A tryptophan in a loop of the target, the actinomycete protein Lsr2, lay at the heart of this site, with both CDR1 and CDR3 of the starting nanobody resting against it.

Target sequence: MIVQLSADSAHVAEPDDCARLHVTTSLPADAVDGALRGAGIGRLDAEDALLDLEVLRTRARAGAREPDWDEKWTKMIDYARSKGWVTPDDGAVRAHVEYGADR

Starting nanobody: EVQLLESGGGEVQPGGSLRLSCAASGSTFSLYDTSWYRQAPGKQREWVSTILNNGGTKYAESVKGRFTISRDNAKNTLYLQMSSLRAEDTAVYYCARERPDGYSEDGEYLYWGQGTLVTVKP

The predicted pose of the binder on its target:
Amino acid sequence: MIVQLSADSAHVAEPDDCARLHVTTSLPADAVDGALRGAGIGRLDAEDALLDLEVLRTRARAGAREPDWDEKWTKMIDYARSKGWVTPDDGAVRAHVEYGADR
Amino acid sequence: EVQLLESGGGEVQPGGSLRLSCAASGSTFSLYDTSWYRQAPGKQREWVSTILNNGGTKYAESVKGRFTISRDNAKNTLYLQMSSLRAEDTAVYYCARERPDGYSEDGEYLYWGQGTLVTVKP
């Protein structure tokens, strides 16, 4: 799944792809933290996005079409937890930010 | 931008030792698993060793007992101590750090360094 970040919104594209998660944006790096917070989906921590898990799940599930999506989501987050990419409070997940992508 | 720069490669006799270093910029190693890979001429890139974000270490069977991976998180630097070197260890050695956009065992994404050449003379 891809979080498409603009100055005033965050859209979850490809929600059925639970093997990938990253942020795409055409914003400059110094605008990304403010945009993530303003969209209510997360914040920036160094080079990575910290995405709010409940918000991400809710937005992704709204667009999901596969009947086994909840199982795929759980497997994706369990993988991230095993890598240490989930925050200790289970509140957020770490995702790569891809710059220079057009929307 | 995450950048990885390897150093410490060179020419060595069989049975010799080398220490490889990988310095990272724009990134923190402590949050991620970090690895060494190598590619011999005409061969596919192969995994050598990993140090996990929690400090645990793993080695390919071909290097176990001869190579030691370590990391200095304060210096943001990954190391590979190589000893008892053999002709088959001749390769370009690559530093790699995991990238959090592959979320399955089959879809791993990595940042790569440019490589450092190790030549073990016959």

All structures and binding effects described here came from a prediction model, and none was measured in a laboratory. Numbering is sequential along each chain, with no antibody scheme applied. Every mutation was made in the binder, and each mutant was compared with the best design so far, called the baseline.

## Mutant 1: T28->N

T28, in CDR1, had no lasting contact with the target. Asparagine there was predicted to impair binding, and the complex could no longer be modelled with confidence. The contacts did not explain why.

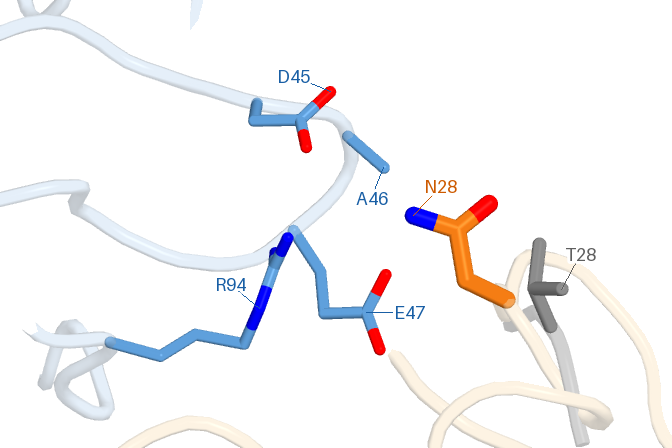
T28->N overlaid on the earlier pose, with the old side chain gray, the new one orange, and target D45, A46, E47 and R94 blue. Here and below, any dashes link polar atoms that lie close in one sampled model; only those that persist from model to model count as bonds in the text.

## Mutant 2: R97->Y

R97, at the base of CDR3, formed a salt bridge with target E47. With tyrosine, predicted affinity was far lower and no reliable binding mode emerged. A neutral ring probably could not replace a positive charge facing that carboxylate.

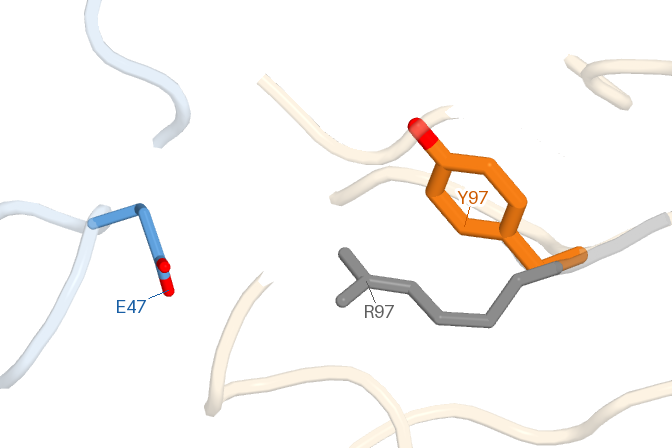
R97->Y beside target E47.

## Mutant 3: P100->W

P100 in CDR3 nestled against target W85, R94 and A95 and shared a backbone hydrogen bond with target H96. The mutation was predicted to be strongly deleterious. The binder's placement became uncertain, plausibly because an indole was too large for the space and lacked proline's restraint on the loop.

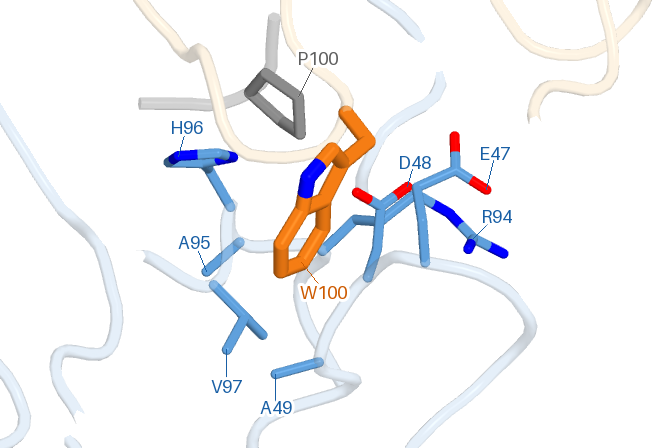
P100->W overlaid on the earlier pose, near target R94, A95 and H96.

## Mutant 4: L31->E and P100->W

The same replacement of the closely packed proline was paired with a mutation of CDR1 L31, which only grazed target K83, W85 and R94. The pair was far inferior by the score and again gave no dependable pose. Whatever glutamate offered near those basic residues, it did not rescue the tryptophan.

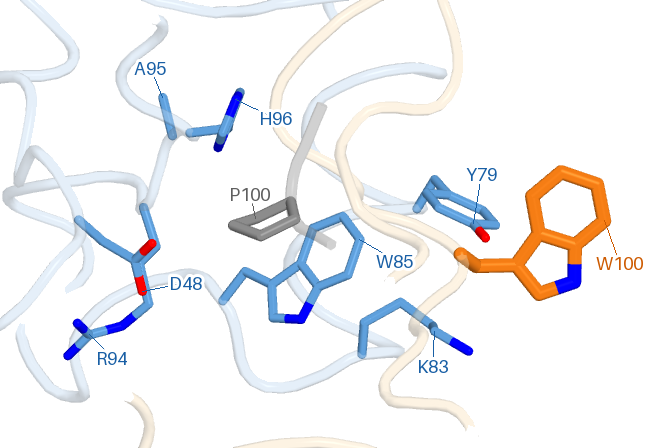
P100->W from the double mutant, overlaid on the earlier pose near target K83, W85, R94 and H96.

## Mutant 5: S27->R

S27 in CDR1 made a hydrogen bond to target E47. The modelled interaction got stronger with arginine, and this mutant became the baseline.

R27 formed a salt bridge with target D45, lay against A46 and bonded to E47 through its own backbone. Nearby, binder T28 picked up target E47 and binder L31 met target R94, although hydrogen bonds from binder E98 to target W85 and binder Y109 to target R20 disappeared. A long, positive side chain likely suited this acidic stretch.

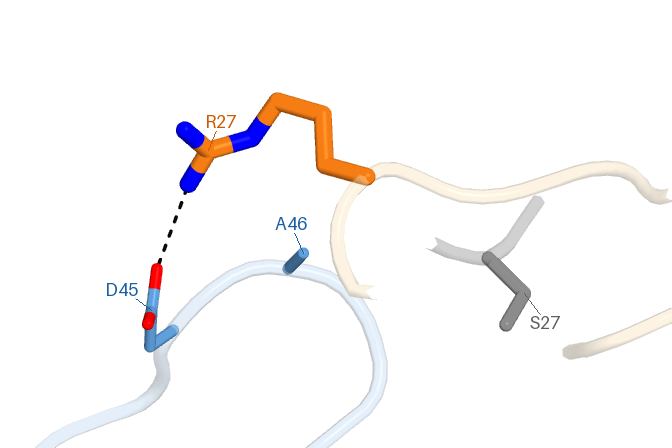
S27->R near target D45 and A46, with the old binder overlaid on the new pose.

## Mutant 6: E105->V and Y111->S

In CDR3, E105 leaned on target Y79, while Y111 packed against and hydrogen-bonded to target H96. Predicted affinity was lower for the double mutant. Neither shorter side chain kept a steady contact, and some binder packing on target A46 and E47 also went. Either mutation could have been responsible.

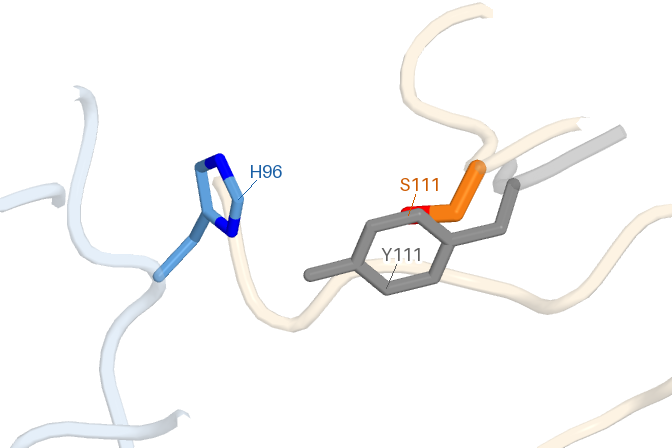
Y111->S beside target H96.

## Mutant 7: G102->D and Y109->F

Within CDR3, G102 brushed target A19, Y79 and W85, and Y109 rested on target R20. Together the mutations were predicted to impair binding severely. D102 made only glancing contacts, F109 scarcely reached the arginine, and binder Y32 lost its hydrogen bond to target D48. The binder may have shifted, but the two effects could not be separated.

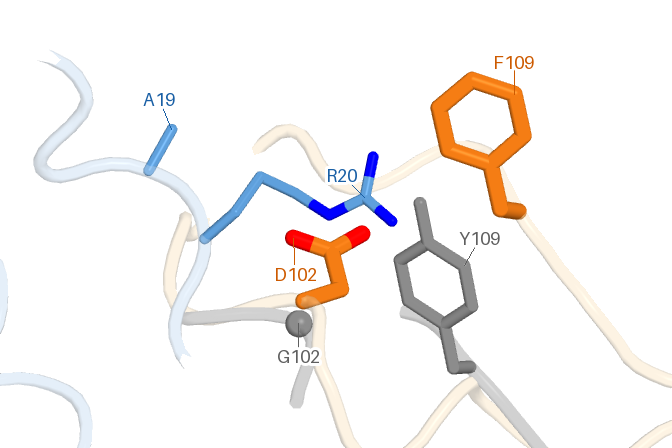
G102->D and Y109->F with target A19 and R20.

## Mutant 8: R27->K

R27 engaged target D45, A46 and E47. Lysine was predicted to be neutral, so the baseline kept arginine. K27 preserved the A46 packing and the backbone bond to E47 without the salt bridge, suggesting that length and positive charge mattered more than one specific ion pair.

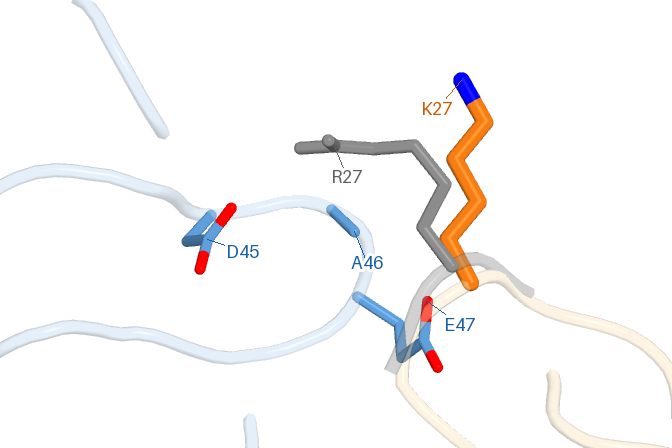
R27->K alongside target D45, A46 and E47.

## Mutant 9: Y32->F

Y32 in CDR1 hydrogen-bonded to target D48 and sat against target W85. Without its hydroxyl, the modelled interaction got much weaker. F32 still touched the tryptophan, which made the missing bond to the aspartate the likely cause.

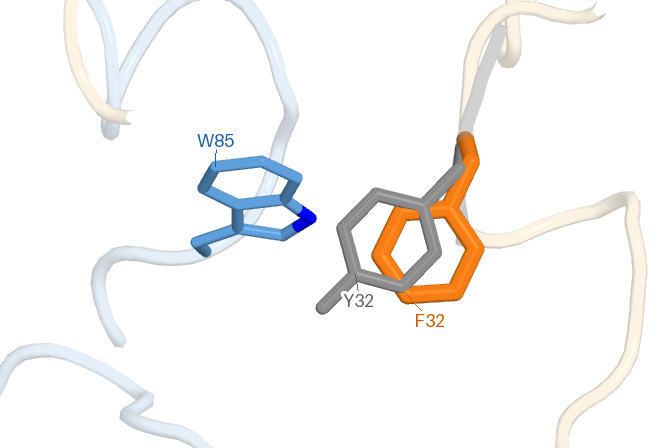
Y32->F near target W85, with the old binder overlaid on the new pose.

## Mutant 10: S104->G

S104 in CDR3 lay against target A19. Predicted affinity was about the same with glycine, which was not carried forward. G104 merely skimmed target Y79, while binder Y103 gained packing on target A19 and Y79 and lost it on V93. These small changes may have cancelled out.

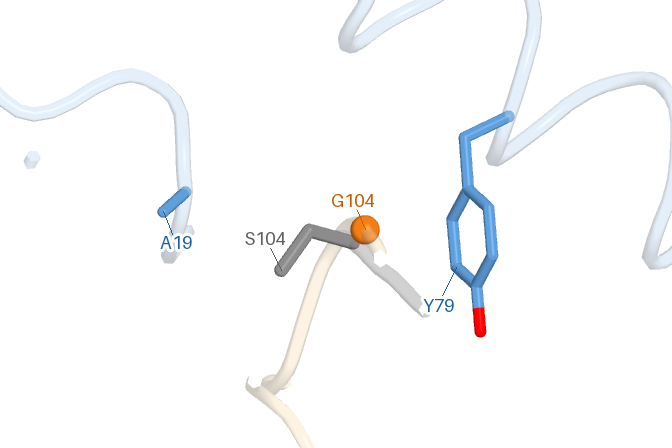
S104->G with target A19 and Y79.

## Mutant 11: L110->D

L110, late in CDR3, did not consistently touch the target. The aspartate mutant was far inferior by the score and could not be placed confidently. No lost contact accounted for this, though the leucine may have supported the loop's own fold in a way a charged residue could not.

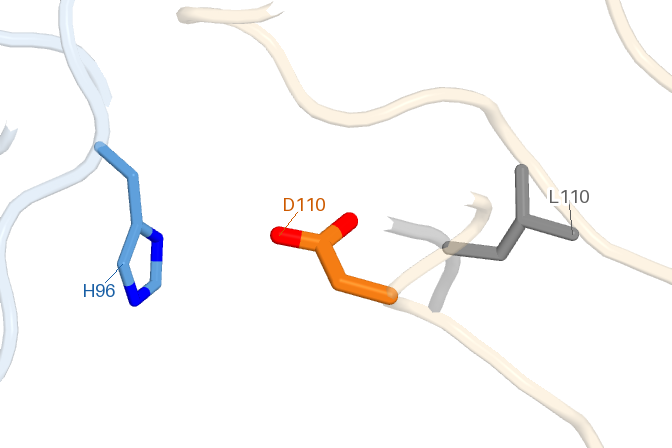
L110->D overlaid on the earlier pose, near target H96.

## Mutant 12: Y103->N

Y103 in CDR3 filled a pocket lined by target R20, L21, M76, A80, W85 and V93. It also hydrogen-bonded to the target backbone, at A19 through its main chain and at R94 through its hydroxyl. Asparagine was predicted to be highly deleterious, and no trustworthy pose remained. A small polar group was presumably a poor match for this largely hydrophobic pocket.

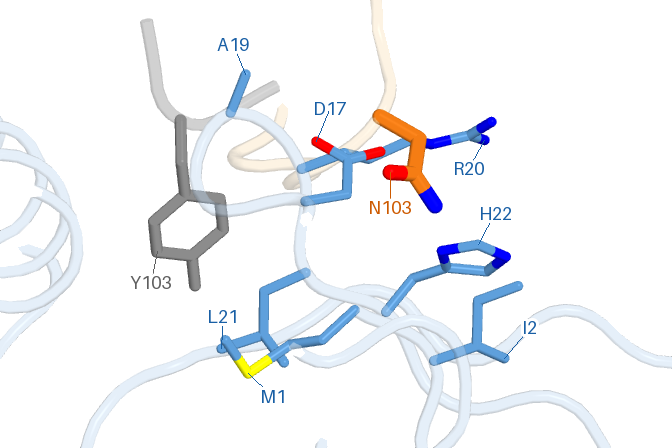
Y103->N overlaid on the earlier pose, near target A19, R20 and L21.

## Mutant 13: P100->D and Y103->F

This mutant changed both the proline lying on target W85, R94 and A95 and the tyrosine in the pocket. Predicted affinity was much lower.

D100 touched and hydrogen-bonded to target H96 but gave up the proline's packing and backbone bond. F103 stayed in the pocket without the bond to target R94, and several binder contacts with target A46 and E47 vanished. Lost proline packing was a plausible cause, though this pair alone could not establish it.

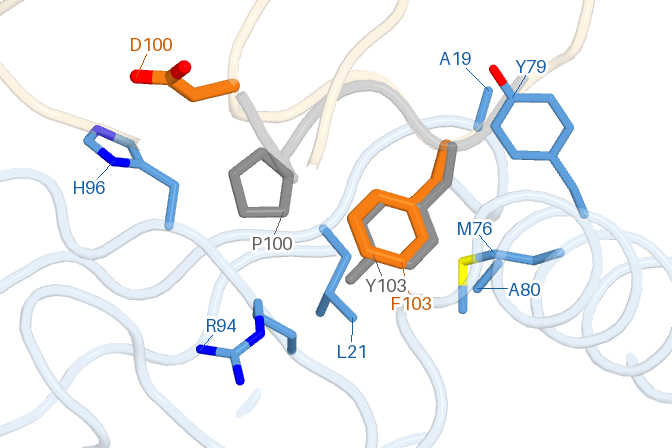
P100->D and Y103->F among target L21, M76, A80, R94 and H96.

## Mutant 14: R27->W

Tryptophan replaced the arginine that ran along target D45, A46 and E47. It was predicted to impair binding greatly, leaving the binder without a well-defined position. A bulky, uncharged ring probably fitted this acidic edge poorly.

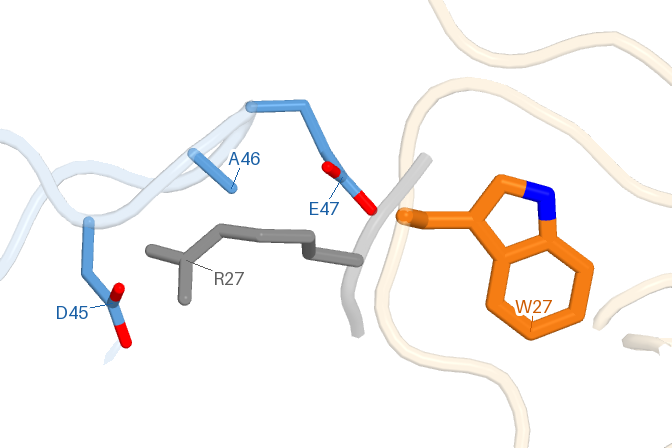
R27->W overlaid on the earlier pose, by target D45, A46 and E47.

## Mutant 15: G102->N

G102, in light contact with target A19, Y79 and W85, was now mutated alone. The modelled interaction got far weaker, even though N102 gained a hydrogen bond to target Y79. The contacts left this unexplained, but the loop may have needed backbone angles that glycine adopts most easily.

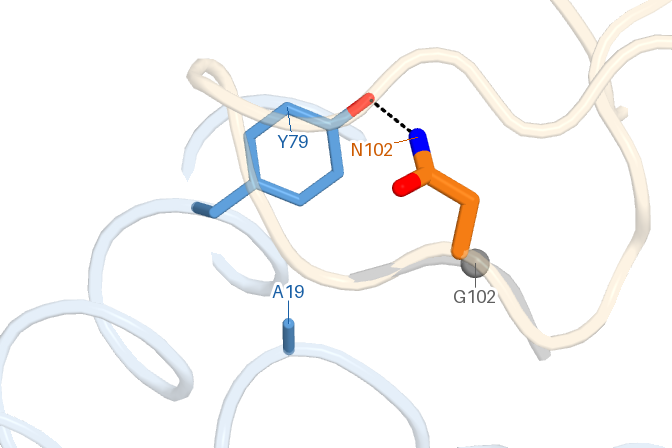
G102->N with target A19 and Y79.

## Mutant 16: T28->N and S104->N

In the baseline, T28 touched and hydrogen-bonded to target E47, and S104 rested on target A19. The double mutant was superior by the score, and both mutations entered the baseline.

N28 hydrogen-bonded to the backbone of target D45 and to D48, while holding E47 through packing and its own backbone. N104 kept the contact with target A19 and added a backbone bond to Y79. The richer bonding probably helped, but neither mutation could be credited alone. T28->N had been predicted to be deleterious in the starting design, so its effect may have depended on binder R27 or N104.

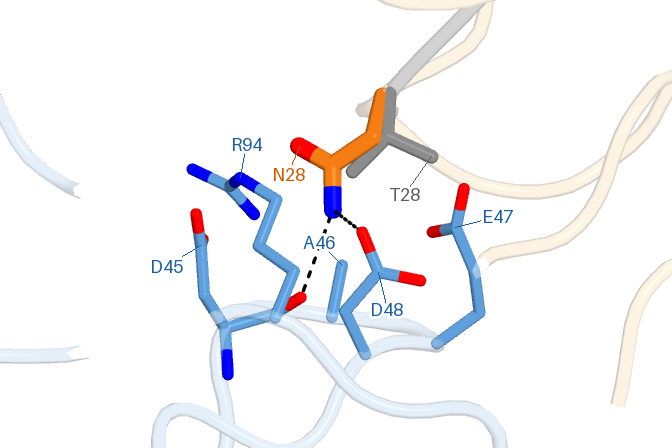
T28->N among target D45, A46, E47, D48 and R94.

## Mutant 17: R27->V

R27 still contacted target D45, A46 and E47, now with asparagine as its neighbour. Valine made predicted affinity far lower. V27 only packed against target E47, and binder N28 lost its bonds to target D45 and D48 along with its E47 packing. Position 27 apparently helped to hold the next residue in place.

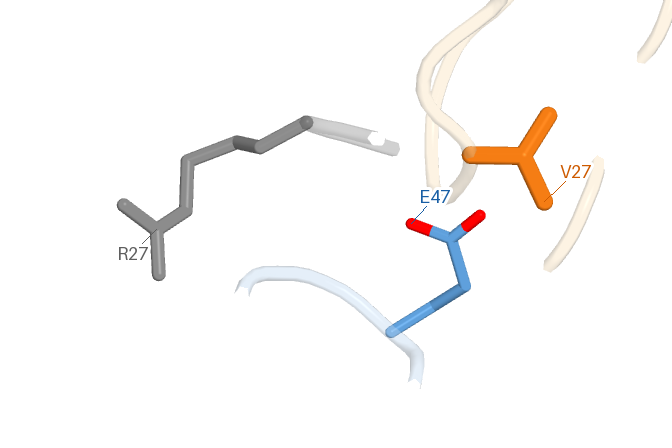
R27->V near target E47, with the old binder overlaid on the new pose.

## Mutant 18: Y103->F

Y103 occupied the hydrophobic pocket with its hydroxyl bonded to the backbone of target R94. Phenylalanine on its own was predicted to be beneficial and joined the baseline.

F103 retained the pocket contacts and the backbone bond to target A19. The hydroxyl bond was gone, as were binder P100's packing on target H96 and binder N104's bond to target Y79. Burying the hydroxyl may have cost more than its bond repaid. This also pointed to P100->D as the problem in mutant 13, although the baseline had since changed.

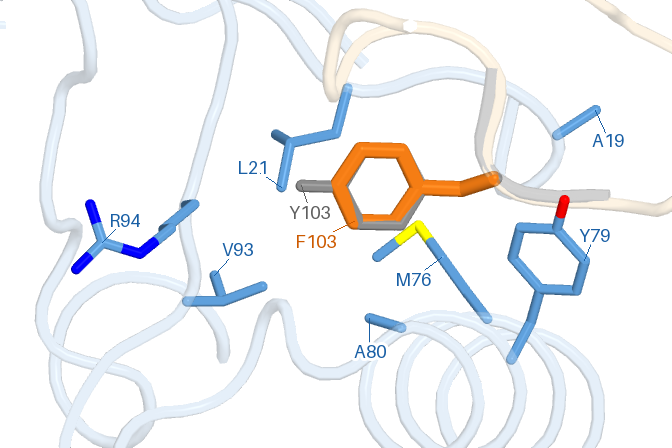
Y103->F among target A19, L21, M76, A80, V93 and R94.

## Mutant 19: R27->S and Y109->I

By now R27 lay on target A46 and made a backbone bond to E47, without its earlier salt bridge, while Y109 rested on target R20. The combination was far inferior by the score and was dropped. S27 hardly reached target E47, I109 had no stable partner, and binder N28 lost its hold on target D45 and E47. The CDR1 losses resembled those with valine, but either mutation may have contributed.

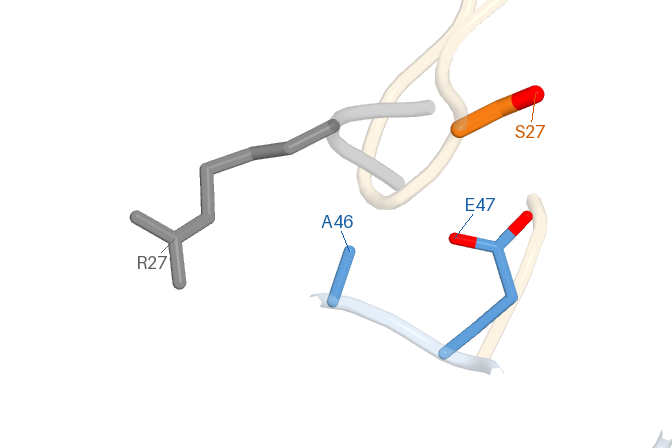
R27->S beside target A46 and E47.

## The final design and what the site favored

The best design was mutant 18, carrying S27->R, T28->N, Y103->F and S104->N. Its predicted affinity was far higher than that of the starting nanobody, and its interface was modelled with confidence.

Final nanobody: EVQLLESGGGEVQPGGSLRLSCAASGRNFSLYDTSWYRQAPGKQREWVSTILNNGGTKYAESVKGRFTISRDNAKNTLYLQMSSLRAEDTAVYYCARERPDGFNEDGEYLYWGQGTLVTVKP

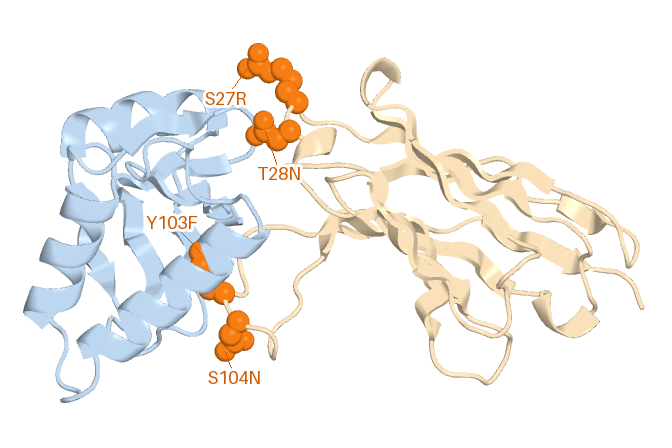
The whole final complex, with the target pale blue, the binder pale orange and the side chains that differ from the start as orange spheres.

In CDR3, the predictions favored an aromatic ring at binder position 103, preferably phenylalanine, for the pocket around target L21, M76, A80, W85 and V93. They also favored keeping proline at 100 and glycine at 102, in a loop that bonded backbone to backbone with target A19, L21 and H96. Binder position 104 was more tolerant.

Along the target's acidic stretch from D45 to D48, they favored a long, positive side chain at binder position 27, tyrosine at 32 and arginine at 97. Asparagine at 28 was favored in the company of binder R27 and N104. Binder D33 and E98 paired with target K83, but their importance was never tested.

The predictions argued against bulk at binder position 100, a small polar residue at 103, valine or tryptophan at 27, and aspartate at 110. Replacing binder E105, Y109 or Y111 also fared poorly, though only in double mutants. Tyrosine hydroxyls had to be judged by their surroundings: the predictions favored keeping the one facing target D48 and removing the one in the hydrophobic pocket.